The target was a Primase C-terminal 2 domain-containing protein from Alphaproteobacteria.

Target sequence: MTKPLQALWWLKKGGFRVGPEWDQAHNICQTMEGVKAFDWVHALAHWIEADFGNADYWYRQAGERRTKPSVAEEWAHMVDVLGNKP

Starting minibinder sequence: MSEEEILERVSDEALVRALRLLMAAEARIRATSESPEERDRQYDEAMERFRRELKEAVEAQQQ

Predicted structure:
Amino acid sequence: MTKPLQALWWLKKGGFRVGPEWDQAHNICQTMEGVKAFDWVHALAHWIEADFGNADYWYRQAGERRTKPSVAEEWAHMVDVLGNKP
Amino acid sequence: MSEEEILERVSDEALVRALRLLMAAEARIRATSESPEERDRQYDEAMERFRRELKEAVEAQQQ
């Protein structure tokens, strides 16, 4: 069972806006801080709320860089990468 | 069954498939919608349909 994919679903359902769905995704990410996939999605959650300081922190923890110009494109990138992992 | 519970129980493969289908549906809706209101309604319908499909998949797995 892959919790980071669940977090991505919540962020999409919330329309990439802060709200109850965002809270669900953020809570999931907080359950496994230090795990690359969780930290990567955590960075996106902070990007959504425009907290770029925290977003940058969690990108660094995940060993990832922001490579897409929008939240929606980064979300799709995460789904592709995380959905292809064994 | 709550959405949290559905997502907890659904297989990774089913979740990935649903997410990818949702992305494809969103792209199609954005390309073809005549108005912002119609686009928003179609997105809401697509999300609810995929939520229901995931719930049904979990229930089938539990049977």

All structures described here, and every gain, loss or tie in binding, were computed rather than measured.

The variant p.Asp12Glu had higher predicted affinity than the starting design and became the current lead. In the binder's second helix, Asp12 had touched and hydrogen-bonded to the target's Thr2. Glu12 instead hydrogen-bonded to the backbone of Met1 and lay against Met1, Thr2 and Leu5. The extra methylene probably let the carboxylate reach the target's N-terminus while adding nonpolar contact along the way.

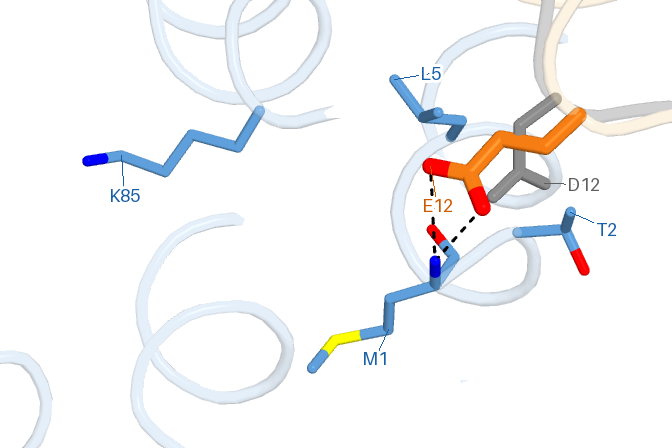
Close-up of p.Asp12Glu with target Met1, Thr2, Leu5 and Lys85, showing the old side chain in gray, the new one in orange and target residues in blue. Dashes in these pictures mark polar contacts in a single prediction; the description keeps to bonds found in a majority of the models.

With p.Met47Val, predicted affinity was about the same, and the current lead was retained. Met47, in the binder's third helix, had rested on the target's Trp9, Lys12 and Lys13, whereas the shorter valine reached only Lys13. Methionine's longer reach apparently contributed little.

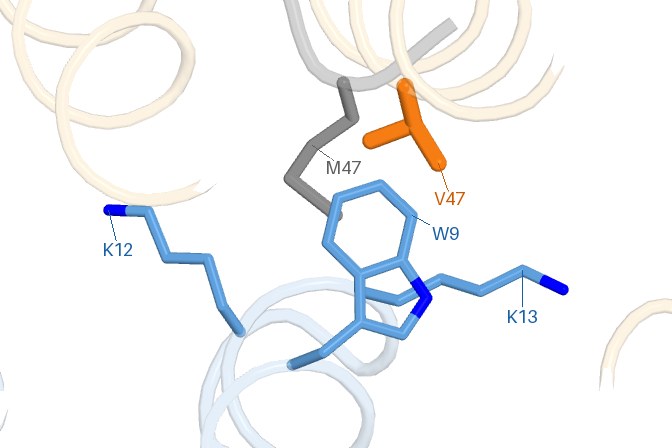
Close-up of p.Met47Val with target Trp9, Lys12 and Lys13.

The mutation p.Arg51Leu left modelled binding essentially unchanged and was not kept. One turn further along the third helix, Arg51 had lain against the target's Trp9, which leucine only grazed. Arginine can interact favorably with an aromatic ring, but this contact seemed dispensable.

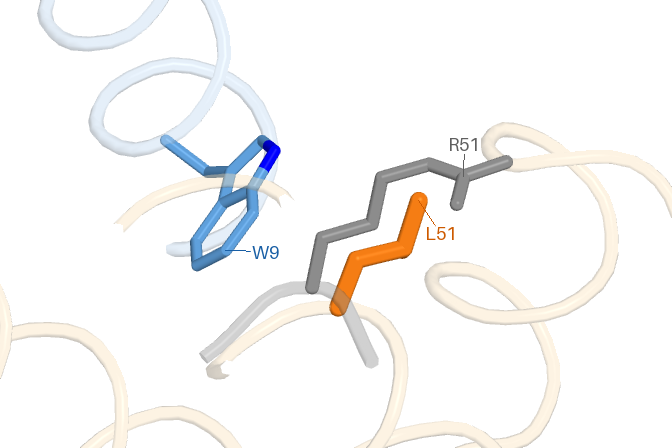
Close-up of p.Arg51Leu with target Trp9.

For p.Leu15Ile, the model found binding about as likely as before, so leucine stayed. Both isomers, set in the second helix, contacted the target's Leu5 and Gln6, suggesting that the site accepted either branching pattern. The binder's Arg20 also gained a hydrogen bond to the backbone of target Gly83, without evident benefit.

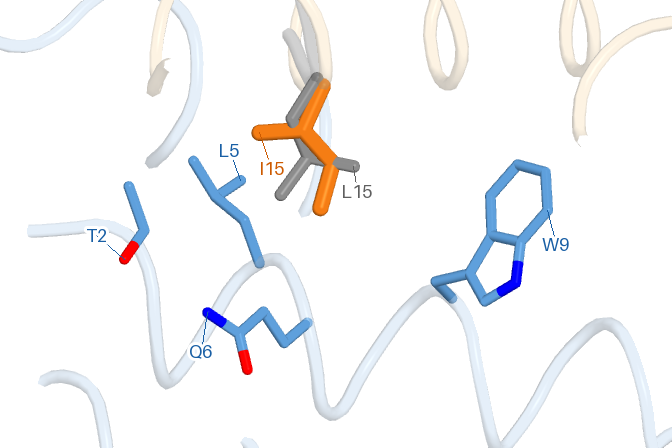
Close-up of p.Leu15Ile with target Thr2, Leu5, Gln6 and Trp9.

The variant p.Glu3Arg + p.Arg51Gln had lower predicted affinity than the current lead and was dropped. Glu3, in the binder's first helix, had formed a salt bridge with the target's Lys13, hydrogen-bonded to Trp9 and nestled against both residues and Trp10. Arg3 still touched Trp9 and Lys13, but lost the polar bonds and brought a positive charge close to the lysine. Gln51 only brushed Trp9 and Lys13. Charge reversal was the likelier cause, given that Arg51 had proved replaceable, although neither mutation was tested alone.

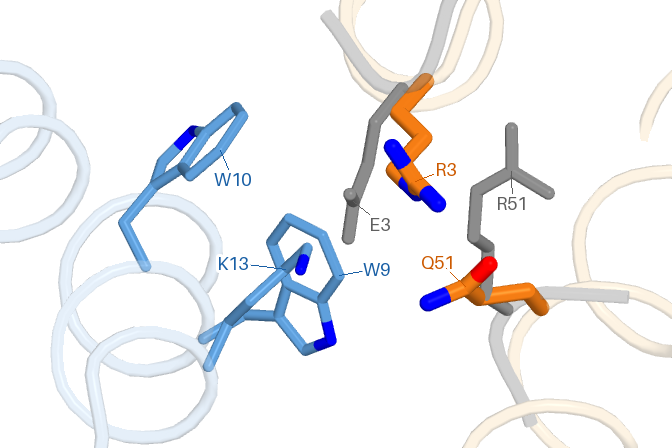
Close-up of p.Glu3Arg + p.Arg51Gln with target Trp9, Trp10 and Lys13.

The pair p.Ser33Ala + p.Ala60Arg was more likely to bind, by the model, and both mutations entered the current lead. Position 33 lay in a binder loop and position 60 in the third helix, and neither made lasting contact with the target before or after. The contacts therefore did not explain the gain, and neither mutation could be credited separately.

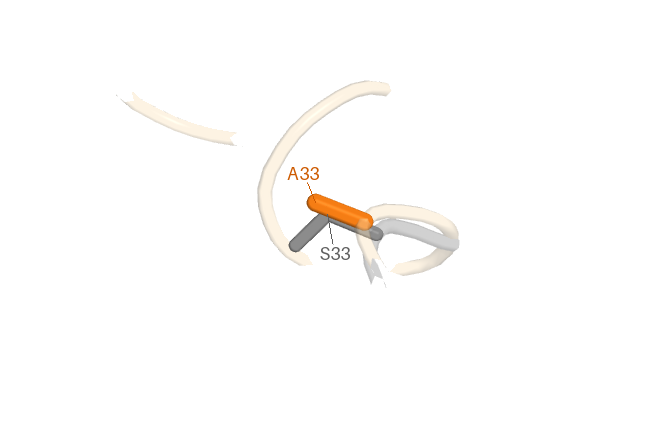
Close-up of p.Ser33Ala, with the old binder laid onto the new pose and no target residue near enough to be drawn.

Predicted affinity held steady with p.Glu8Gln, which was not adopted. Glu8 in the first helix had formed a salt bridge with the target's Lys3, while the neutral glutamine made only glancing contact with Lys3 and Gln6. The ion pair appeared to be worth little, as is common when water competes for the charges.

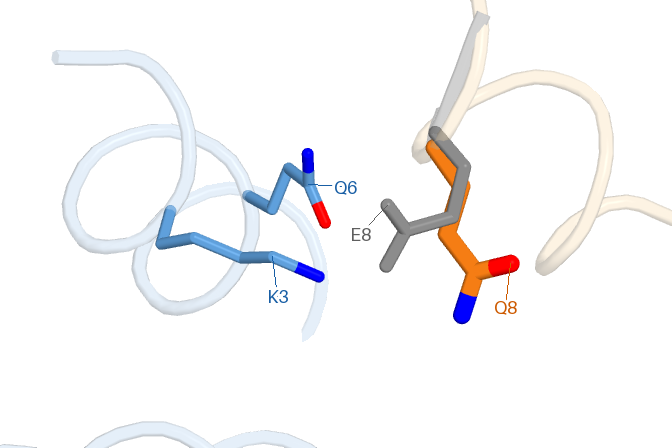
Close-up of p.Glu8Gln with target Lys3 and Gln6.

With p.Met23Ala, predicted affinity was much higher, and this variant became the current lead. Met23 had extended from the second helix onto the target's Trp75, Ala76 and Val79, of which alanine retained only Trp75. The surrounding contacts shifted as well. The binder's Leu22 gained contact with Trp9 and Trp75, while its Leu19 lost Trp75. Binder Glu26 traded its salt bridge with target Lys12 for simple packing, and binder Tyr43 lost a hydrogen bond to that lysine's backbone. A plausible reading was that methionine had been too bulky, and that a methyl group let the helix settle more comfortably against the target.

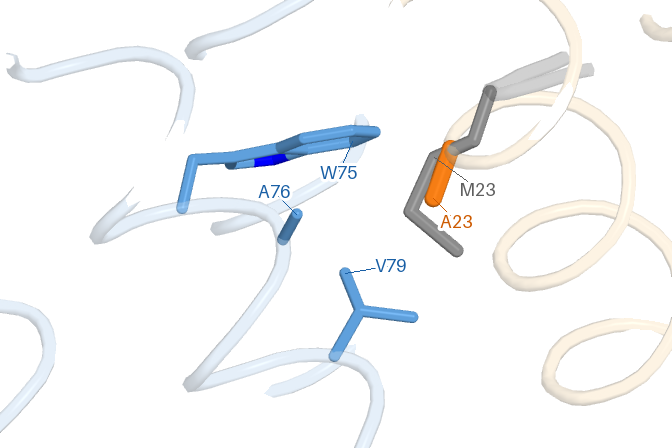
Close-up of p.Met23Ala with target Trp75, Ala76 and Val79.

The mutation p.Glu8Asp made no appreciable difference to predicted affinity, and glutamate remained. The shorter acid preserved the salt bridge with the target's Lys3 and added a hydrogen bond to Gln6. Together with the glutamine result, this suggested that neither charge nor exact length mattered much at binder position 8.

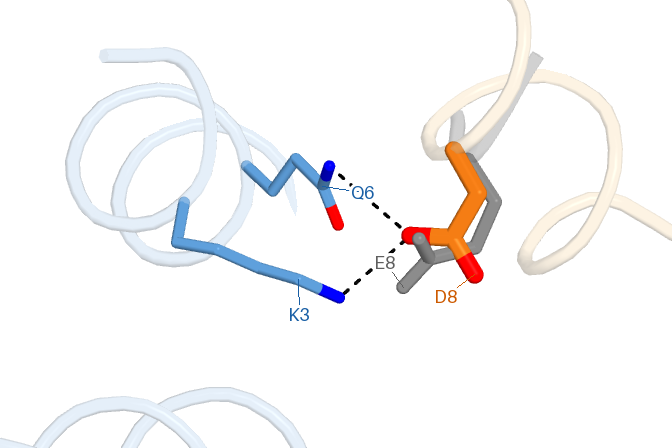
Close-up of p.Glu8Asp with target Lys3 and Gln6.

The variant p.Val16Ile + p.Glu26Ala was about as likely to bind as the current lead, by the model, and was set aside. Both positions lay in the second helix. Ile16 kept valine's contact with the target's Gly83 and also reached Leu5, while Ala26 all but lost the contact that glutamate had made with Lys12. Binder Glu12 meanwhile lost its packing against target Met1 and Leu5. Gains and losses may have cancelled, or each may have been unimportant.

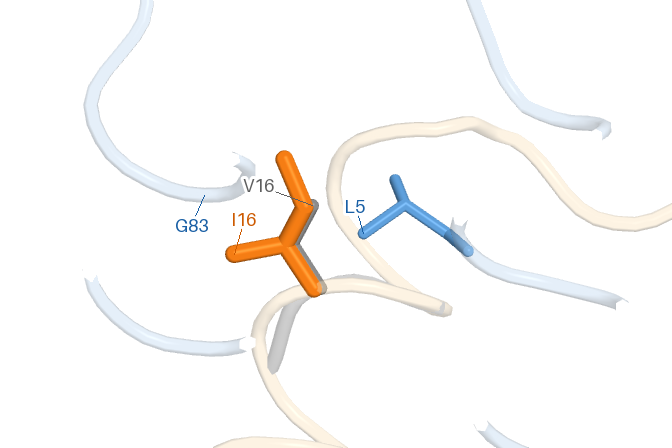
Close-up of p.Val16Ile with target Leu5 and Gly83.

For p.Leu15Phe + p.Leu19Phe, predicted affinity was far lower, and both leucines were retained. On the second helix, Leu15 had fitted against the target's Leu5 and Gln6, and Leu19 against Leu5, Trp9 and Val79. Neither phenylalanine touched Leu5: Phe15 met Met1, Trp9 and Val79, and Phe19 met Trp75, Ala76 and Val79. The first helix was affected too. Binder Leu7 lost its backbone hydrogen bond to target Gln6 and engaged Met1, while binder Glu3 lost its hydrogen bond to Trp9 and its contact with Trp10. The rings were probably too large for the space and disturbed the wider fit, although the effect could not be assigned to either one.

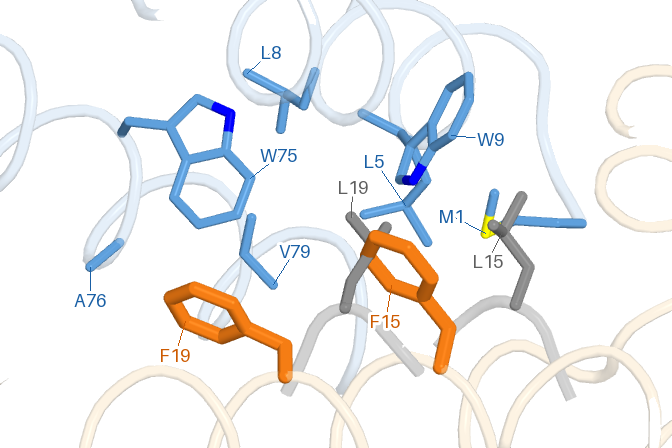
Close-up of p.Leu15Phe + p.Leu19Phe with target Met1, Leu5, Leu8, Trp9, Trp75, Ala76 and Val79.

The mutation p.Phe50Gln gave higher predicted affinity and was carried into the current lead. From the third helix, both the old and the new side chain contacted the target's Trp9. Elsewhere, binder Glu3 gained packing against Trp9, and binder Glu26 exchanged its packing on Lys12 for a salt bridge and reached Ala72. Binder Leu22 lost contact with Lys12 and Trp75. The slimmer, more flexible glutamine may have eased the fit around Trp9, but the contacts did not single out a cause.

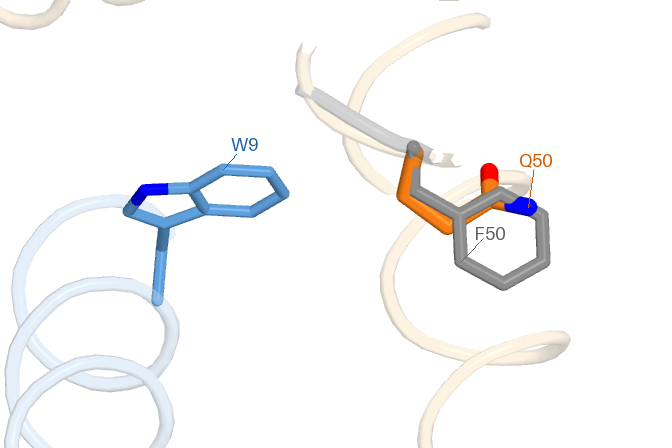
Close-up of p.Phe50Gln with target Trp9.

Modelled affinity stayed level with p.Glu26Ser + p.Arg51Leu, and neither mutation was kept. Ser26 offered the target's Lys12 a hydrogen bond in place of glutamate's salt bridge and no longer reached Ala72. Leu51 contacted Trp9 as arginine had. Binder Leu19 regained target Trp75, and binder Met47 lost Lys12. In line with the earlier variants, neither position seemed to need its charge.

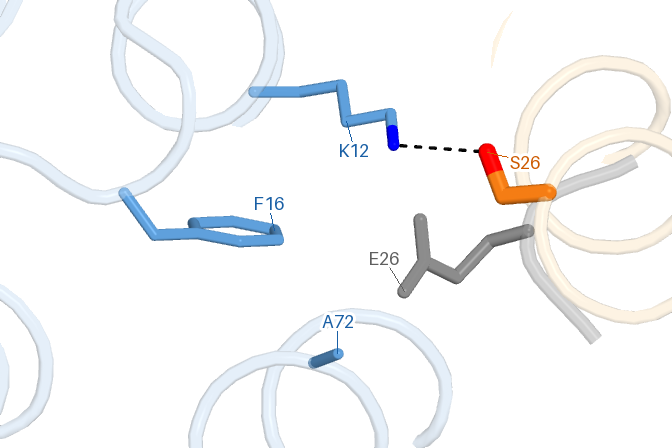
Close-up of p.Glu26Ser with target Lys12, Phe16 and Ala72.

With p.Arg30Ala, binding was neither more nor less likely by the model, so the current lead stood. Arg30, late in the second helix, had only skimmed the target's Ala72, and alanine made no persistent contact. The position evidently lay at the margin of the interface.

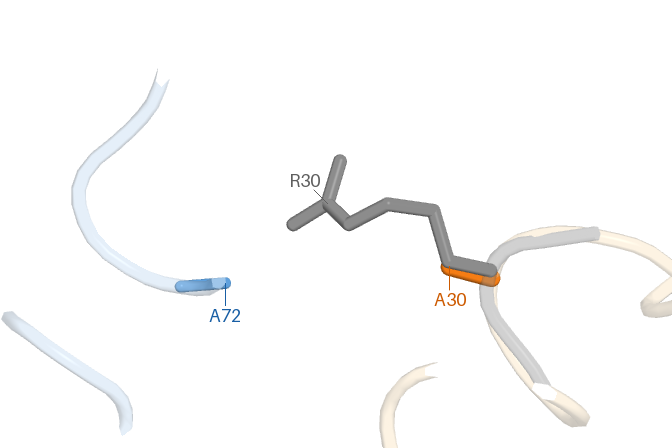
Close-up of p.Arg30Ala with target Ala72.

Applied to the current lead, p.Met47Val again left predicted affinity about the same and was not adopted. This time valine retained methionine's contacts with the target's Trp9, Lys12 and Lys13. The outcome was thus alike whether valine reached all of these residues or only Lys13, suggesting a tolerant position.

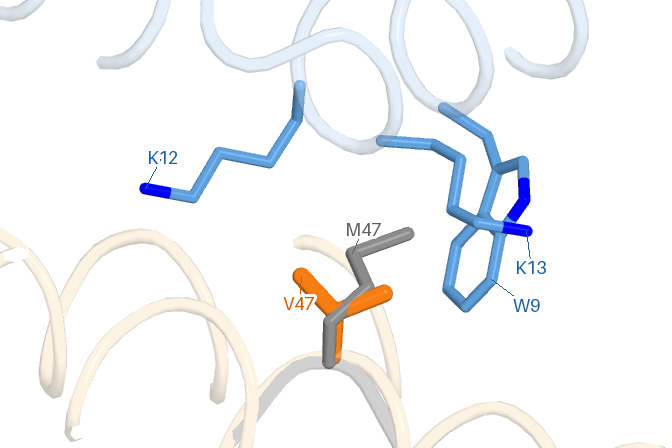
Close-up of p.Met47Val with target Trp9, Lys12 and Lys13.

The variant p.Glu4Lys + p.Asp40Leu matched the current lead in predicted affinity and did not replace it. Glu4 in the first helix had leaned on the target's Trp10 and hydrogen-bonded to Gln24, whereas lysine only grazed them. In the third helix, Asp40 and Leu40 alike made marginal contact with target Arg17. Unlike Glu3, Glu4 had no salt bridge to lose, which may explain why charge reversal was tolerated here.

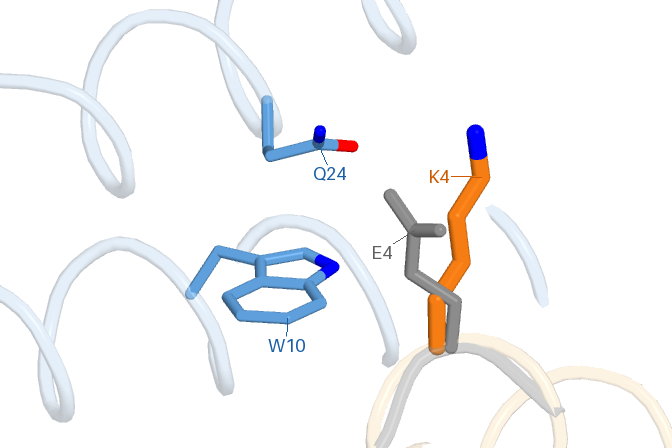
Close-up of p.Glu4Lys with target Trp10 and Gln24.

The best design overall carried p.Asp12Glu + p.Met23Ala + p.Ser33Ala + p.Phe50Gln + p.Ala60Arg. Its predicted affinity was much higher than that of the starting design, and its interface was modelled with confidence.

Final sequence: MSEEEILERVSEEALVRALRLLAAAEARIRATAESPEERDRQYDEAMERQRRELKEAVERQQQ

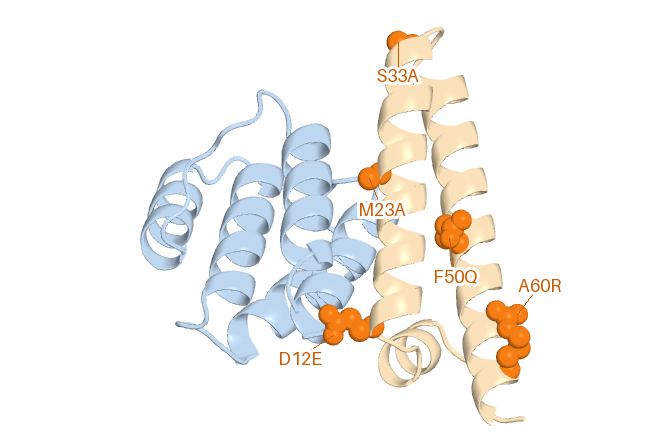
The whole final complex, with the target in pale blue, the binder in pale orange and the side chains that differ from the start as orange spheres.

The predictions favored a binder that surrounded the target's Trp9 and covered the neighboring Leu5, Gln6 and Trp10 with side chains of moderate size. Binder Leu7, Leu15, Leu19 and Leu22 supplied much of this nonpolar surface, with isoleucine equally acceptable at 15. The clearest preference was for small alanine over methionine at binder position 23, facing target Trp75 and Ala76. Glutamine was preferred to phenylalanine at 50, beside Trp9, and glutamate to aspartate at 12, where it reached the target's N-terminus. Glutamate at 3, paired with target Lys13, appeared worth keeping. Ala33 and Arg60 were favored as a pair, for no reason visible at the interface.

Binder positions 4, 8, 16, 26, 30, 40, 47 and 51 tolerated substitution, some only tested in pairs, and the salt bridges to target Lys3 and Lys12 seemed optional. The predictions argued against phenylalanines at both 15 and 19, a long side chain at 23 and, less certainly, a positive charge at 3 beside the target's Lys13.